# Minibinder variants against a Pedobacter clan AA aspartic protease

Target, a clan AA aspartic protease from Pedobacter: MRTIAVPLTLINLQDDGFHLLVEIVVFGKKCFAVLDTGASRSVFDMALIKNNISELAYSEETQATTLFATSSTIQATIPKIKMGRLIIHDYETVALDLESVNQAYDQMGHPMIAGIIGSDVLLKYQAVINYNKLKLFLYSE

Starting binder: QRRYSPDEAYEILKEAFEEKGLEFPSSFTAEEVQELVMYGSPDGMEMVNFLVDSPGNIDVVEEVYRELN

Backbone model:
Amino acid sequence: MRTIAVPLTLINLQDDGFHLLVEIVVFGKKCFAVLDTGASRSVFDMALIKNNISELAYSEETQATTLFATSSTIQATIPKIKMGRLIIHDYETVALDLESVNQAYDQMGHPMIAGIIGSDVLLKYQAVINYNKLKLFLYSE
Amino acid sequence: QRRYSPDEAYEILKEAFEEKGLEFPSSFTAEEVQELVMYGSPDGMEMVNFLVDSPGNIDVVEEVYRELN
Repeated sequence: MRTIAVPLTLINLQDDGFHLLVEIVVFGKKCFAVLDTGASRSVFDMALIKNNISELAYSEETQATTLFATSSTIQATIPKIKMGRLIIHDYETVALDLESVNQAYDQMGHPMIAGIIGSDVLLKYQAVINYNKLKLFLYSE
Repeated sequence: QRRYSPDEAYEILKEAFEEKGLEFPSSFTAEEVQELVMYGSPDGMEMVNFLVDSPGNIDVVEEVYRELN
């Protein structure tokens, strides 16, 4: 069992309270995601998925054609998500349009987000959220 | 192709959730629901959280989106 520590950033959304951002690497790019224990699944921004999955999945006939079938949401397989030294392979996700969220975050001077890390990931890796240290601890086998 | 008013879009989505036995919150405006089901544009983190709270919520919204478009 390996213990992995990932830094968290606390942001103040005023009337909407506080959110925790976790650093991730997806499609080789360092980004932030909202850490959300209330979410039953993890999701990623529609534009991020469309810009990277269609380039990567062009050689995968079935997934490429399926990704262009709906315009409101898409389902995709992310080859690799890195959280600290934890690597999640072949994560099946739903993409949502996060433009309105990111516009609000940007207006408040907060980092824009690539997605939301939900309880499916947090439970699988036995997450411990330490508010005192502002760290997410994950445990992998 | 018929355009649906905000109130029409709201009732269509509400009925779809009721048919599936899923909870449909009263906190969203008809205009926010119209943007979601006609254009696929969730407005704000509260609506995004609603969509991710239960696995079935996205599926119902996608079904209604296809019906209206």

All structures and binding effects described here are computed predictions, and none has been measured.

## Helix 3 and the loop before it

The first variant changes V to E at position 48, in binder helix 3, and computed binding goes down. In the parent, meaning the best design so far, V48 rests against target L98. The variant cannot be placed reliably on the target, but a charged carboxylate probably suits this hydrophobic spot poorly. V48 stays.

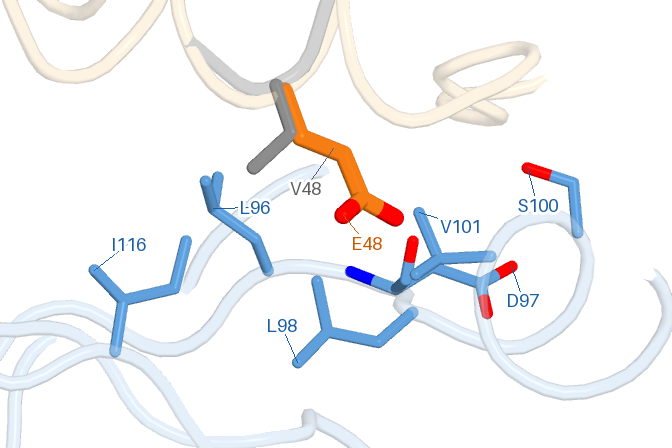
V to E at binder position 48, with the old side chain in gray, the new one in orange, and target residues including L98, V101 and I116 in blue. Dashes in these pictures mark polar contacts in a single prediction; only those that persist from model to model count as bonds in the text.

Changing P to N at position 42, in the binder loop before helix 3, lowers computed binding. The proline lies against target D97, and its backbone hydrogen bonds to target S100. The asparagine variant has no dependable binding arrangement, perhaps because the loop needs the rigidity of proline's ring. P42 is kept.

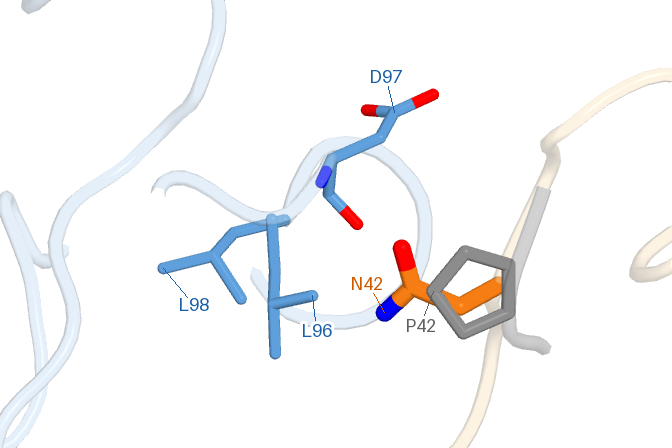
P to N at binder position 42, beside target L96, D97 and L98.

## Helix 4 and the contacts around target S40 and S100

With E to N at position 62, in binder helix 4, computed binding goes up. The glutamate only grazes target S72 and T73, whereas asparagine sits against target I74 and hydrogen bonds to its backbone and to T73. A short, neutral amide can both donate and accept hydrogen bonds, which probably suits this stretch.

Elsewhere, binder G40 and S41 gain hydrogen bonds to target D97, while binder P42, M45 and V48 lose contact with target D97, V34 and L98, respectively. This variant becomes the parent.

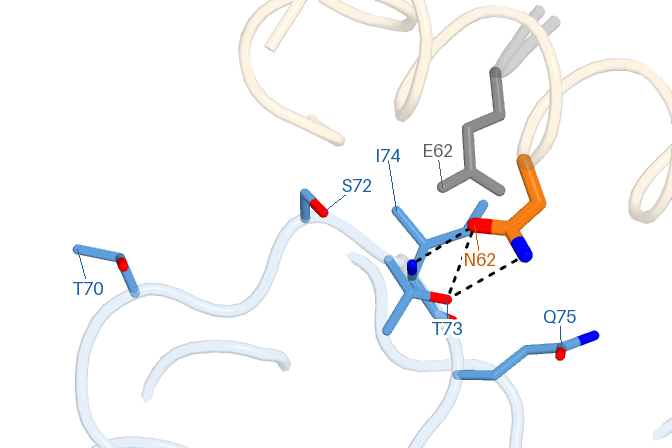
E to N at binder position 62, with target S72, T73, I74 and Q75.

D to A at position 43, in the binder loop, leaves computed binding about the same. Both side chains merely brush target S100, so the charge seems to contribute little. Binder G44 loses its backbone hydrogen bond to that serine at no evident cost. The parent is unchanged.

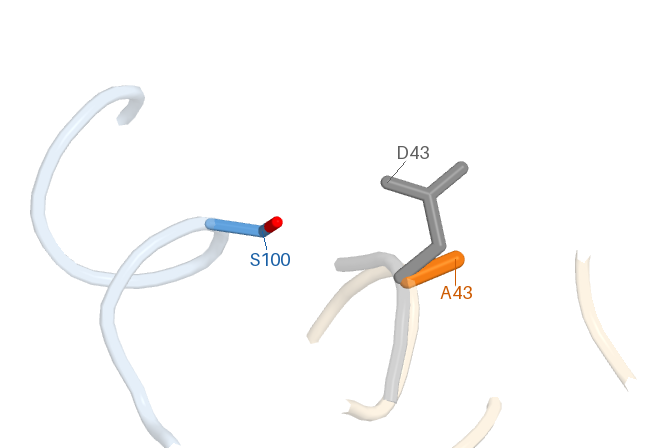
D to A at binder position 43, near target S100.

The next variant pairs V to L at position 52, in binder helix 3, with P to Q at position 55, in helix 4, and computed binding falls sharply. In the parent, V52 touches target A39 and shares a backbone hydrogen bond with target S40, while P55 skims target S40 and R41. The variant's placement is uncertain. Leucine may crowd the backbone pairing, or losing proline may loosen helix 4, but the effects cannot be separated. Neither mutation is kept.

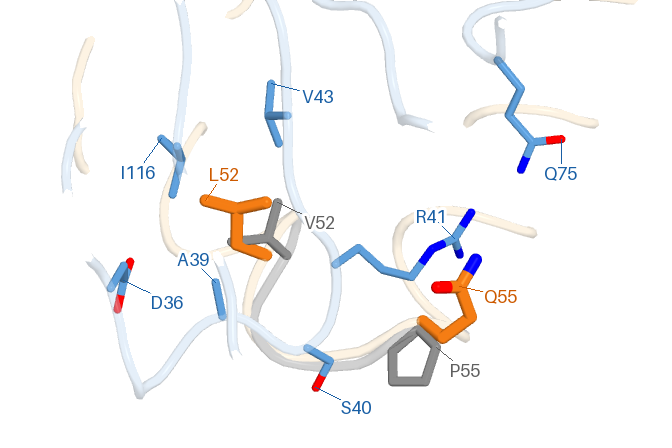
V to L at binder position 52 and P to Q at position 55, with target A39, S40 and R41.

Mutating R to N at position 66, in binder helix 4, sends computed binding down. Arginine leans on target T73, while asparagine makes no lasting contact and is probably too short to reach. Binder G40 and S41 also lose their hydrogen bonds to target D97, which new contacts from binder P42, V48 and N62 apparently do not offset. The mutation is dropped.

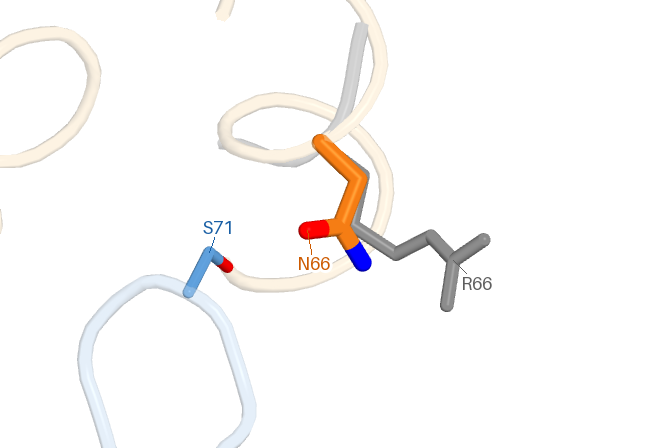
R to N at binder position 66, with target S71.

R to K at position 66 raises computed binding. Lysine lies against target T73 as arginine does, consistent with a preference for a long, positively charged side chain. The contacts do not explain why lysine does better. K66 joins N62 in the parent.

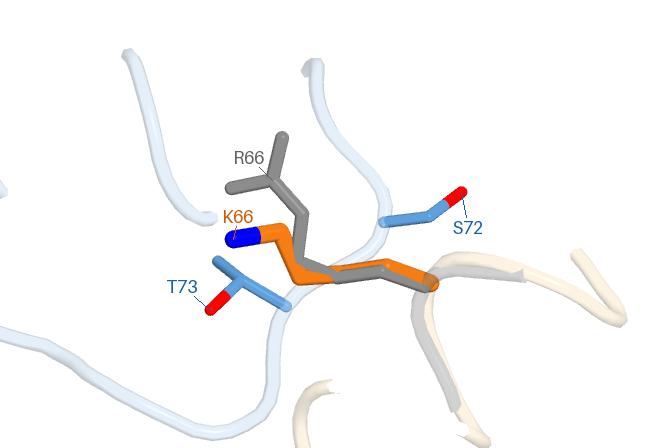
R to K at binder position 66, beside target S72 and T73.

## The surface facing target D97 and the D36–R41 loop

When G changes to R at position 40, in the binder loop, computed binding drops steeply. The glycine's backbone hydrogen bonds to the backbone of target D97, and the variant has no trustworthy fit. Glycine allows a close approach and backbone angles that other residues find difficult, and either could matter here. G40 stays.

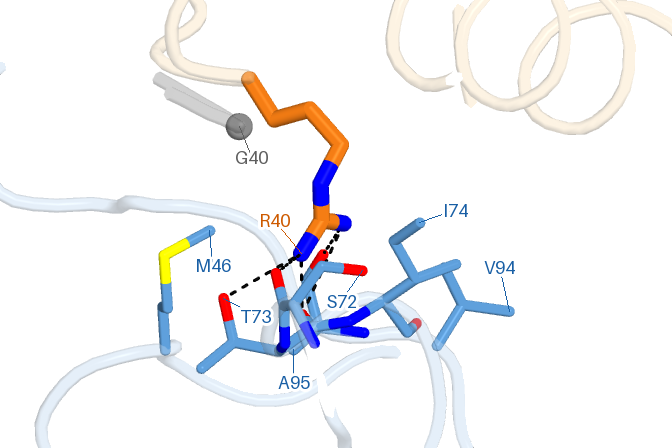
G to R at binder position 40, with target residues including M46, I74 and V94.

Combining S to K at position 41 with D to A at position 43, both in the binder loop, brings computed binding up. Lysine gives up serine's hydrogen bond to target D97 but stays against that residue, and it reaches target E99 to form a salt bridge. Binder A43 remains at the fringe of target S100, binder G44 loses its bond to that serine, and binder V48 gains contact with target I116.

Because the mutation at 43 made little difference alone in an earlier parent, the gain probably comes from lysine meeting this acidic patch. Both mutations are carried forward.

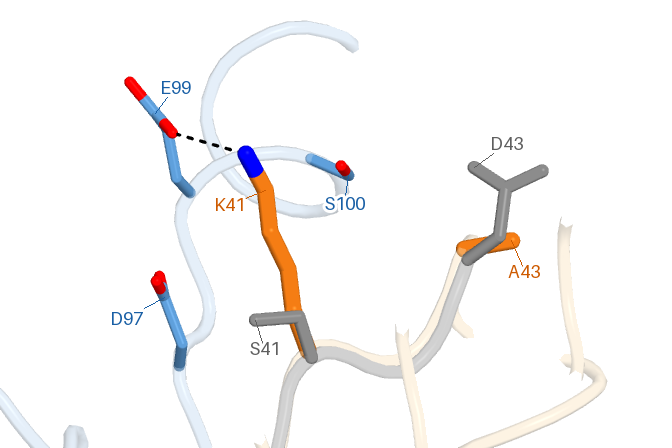
S to K at binder position 41 and D to A at position 43, with target D97, E99 and S100.

P to H at position 55, together with N to Y at position 69, takes computed binding far down. In this parent, P55 in helix 4 rests on target S40, and N69 at the binder's C terminus makes a backbone hydrogen bond to target S72. No reliable complex emerges for the variant. Either aromatic ring could be hard to accommodate, so neither can be singled out, and both are dropped.

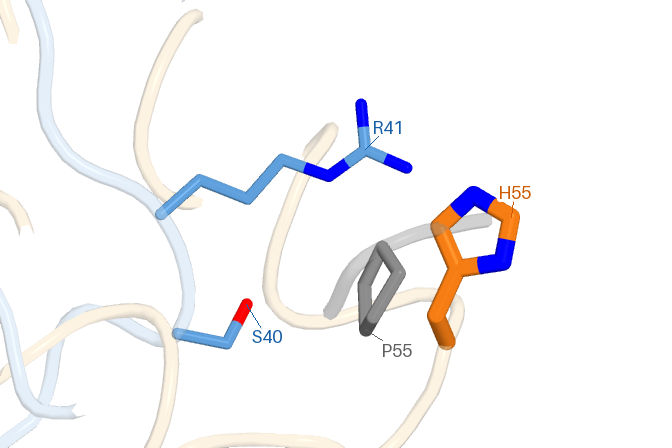
P to H at binder position 55, near target S40 and R41.

After K changes to T at position 41, computed binding goes down by a large margin. The parent's lysine spans target D97 and E99, while the threonine variant cannot be positioned with confidence. Short, uncharged threonine cannot form the salt bridge, and its branching may also strain the loop. As with serine, the result suggests that reach and positive charge matter here. K41 stays.

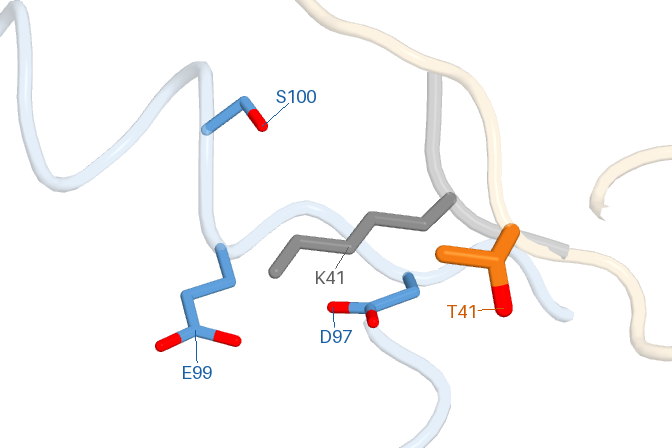
K to T at binder position 41, with target D97, E99 and S100.

A variant with G to I at position 40 and N to K at position 49 shows a large fall in computed binding. In the parent, G40 pairs with the backbone of target D97, and N49 in helix 3 just reaches target D36. Lysine might seem a natural partner for that aspartate, but the modelled complex is too uncertain to show such a pairing. The result fits a need for glycine at 40, although K49 may contribute to the loss. Neither is kept.

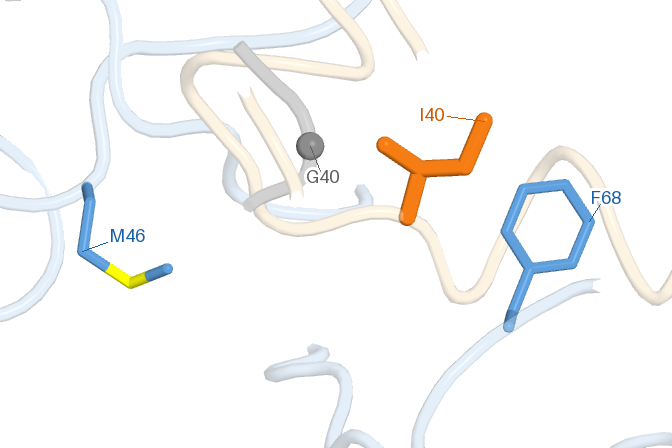
G to I at binder position 40, with target M46 and F68.

Within binder helix 3, N to F at position 49 and V to A at position 52 together lower computed binding greatly. Where asparagine hardly meets the target, phenylalanine contacts its H19, V34, D36 and I116. Alanine keeps the backbone hydrogen bonds to target S40 but loses valine's contact with target A39.

The binder also shifts. Its P42, M45 and V48 gain contacts, but G40 loses its bond to target D97, and K41 no longer lies against target D97 and E99. The added packing apparently does not repay these losses, and either mutation could be responsible. The parent stands.

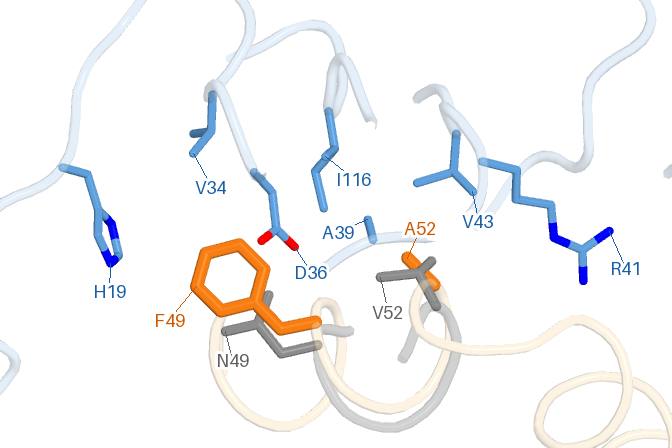
N to F at binder position 49 and V to A at position 52, with target H19, V34, D36, A39 and I116.

## Helix 4 at target T73–Q75, and helix 2

N to H at position 62 drives computed binding down sharply. Histidine still touches target I74 and Q75 but lacks asparagine's hydrogen bonds to target T73 and the I74 backbone. Along helix 4, binder I58, D59 and Y65 lose interactions with target I74, Q75 and S72, respectively, though binder V52 gains contact with target V43. The larger ring probably disturbs how the helix sits. N62 stays.

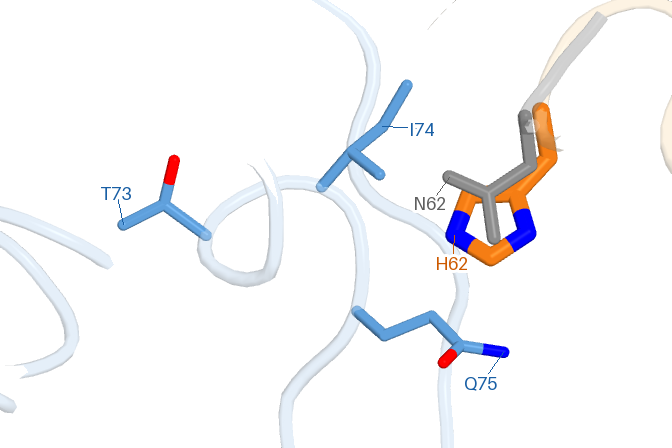
N to H at binder position 62, beside target T73, I74 and Q75.

With Y to L at position 39, in binder helix 2, computed binding goes down a long way. Tyrosine has only glancing contact with target M46 and D97, and leucine has none that persists, so direct contacts hardly explain the size of the loss. The binder shifts, separating G40 and K41 from target D97 and P42 from target L96, while P42, M45 and V48 find other contacts. The tyrosine may help position the adjoining loop, and it is kept.

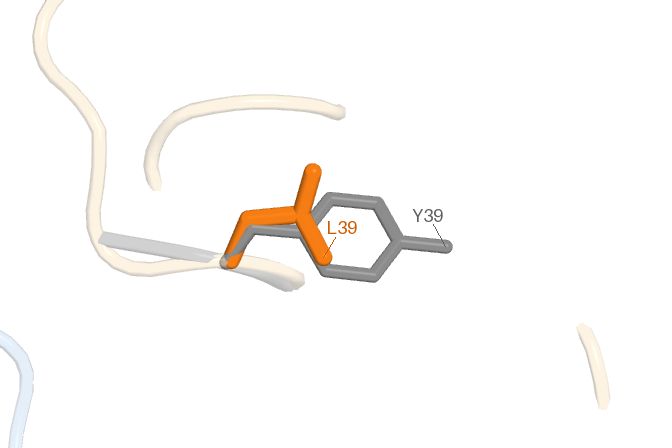
Y to L at binder position 39, with no target residue near enough to be drawn.

Changing N to K at position 62 lowers computed binding. Lysine lies along target I74 and Q75 and hydrogen bonds to Q75, but the bonds to target T73 and the I74 backbone are gone. Binder D59 loses its own bond to target Q75, and binder I58 and N69 lose their interactions with target I74 and S72, while binder V52 gains target V43. The new bond seems a poor substitute for those of asparagine, so N62 stays.

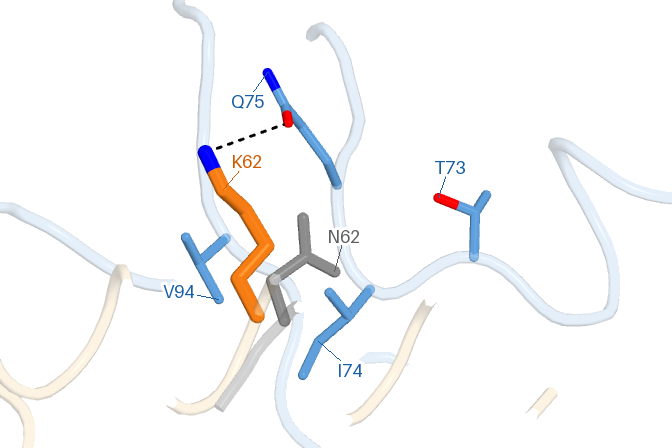
N to K at binder position 62, with target T73, I74, Q75 and V94.

## The whole interface

The best design carries S to K at position 41, D to A at position 43, E to N at position 62 and R to K at position 66. Its computed binding is far above that of the starting binder, and its interface is predicted with confidence.

Best design: QRRYSPDEAYEILKEAFEEKGLEFPSSFTAEEVQELVMYGKPAGMEMVNFLVDSPGNIDVVNEVYKELN

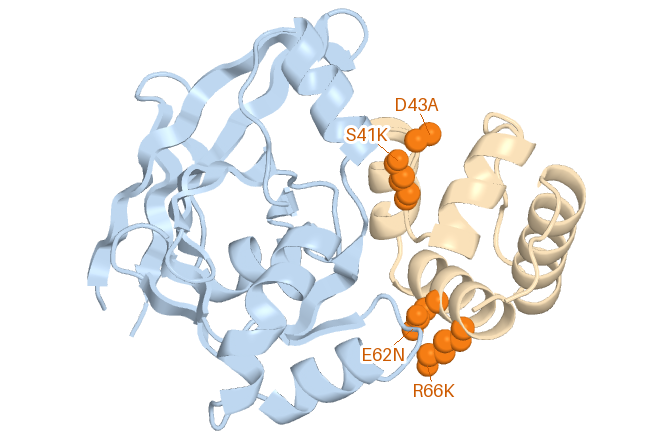
The whole final complex, with the target in pale blue, the binder in pale orange, and side chains that differ from the start as orange spheres.

At the target's acidic D97 and E99, the predictions favor a binder loop with glycine at 40 for backbone pairing, lysine at 41 for a salt bridge, and proline at 42 against target L96. Tyrosine is preferred to leucine at 39, while position 43 accepts aspartate or alanine.

In binder helix 3, they favor hydrophobic side chains: M45 against target V101 and I116, V48 against I116, and V52 against A39 with its backbone bonded to target S40. The case for M45 rests on contacts alone, and V52 is only ever changed alongside another position.

Along target S72–Q75, they favor a short amide at binder position 62, where asparagine outranks glutamate, histidine and lysine, and a long side chain at 66, preferably lysine. Binder P55, I58, D59 and Y65 complete the modelled face of helix 4, with D59 forming a salt bridge to target R41.

The predictions argue against bulk at binder position 40, a short neutral residue at 41, negative charge at 48, and changes that add packing at the expense of the hydrogen bonds to target D97, T73 and I74.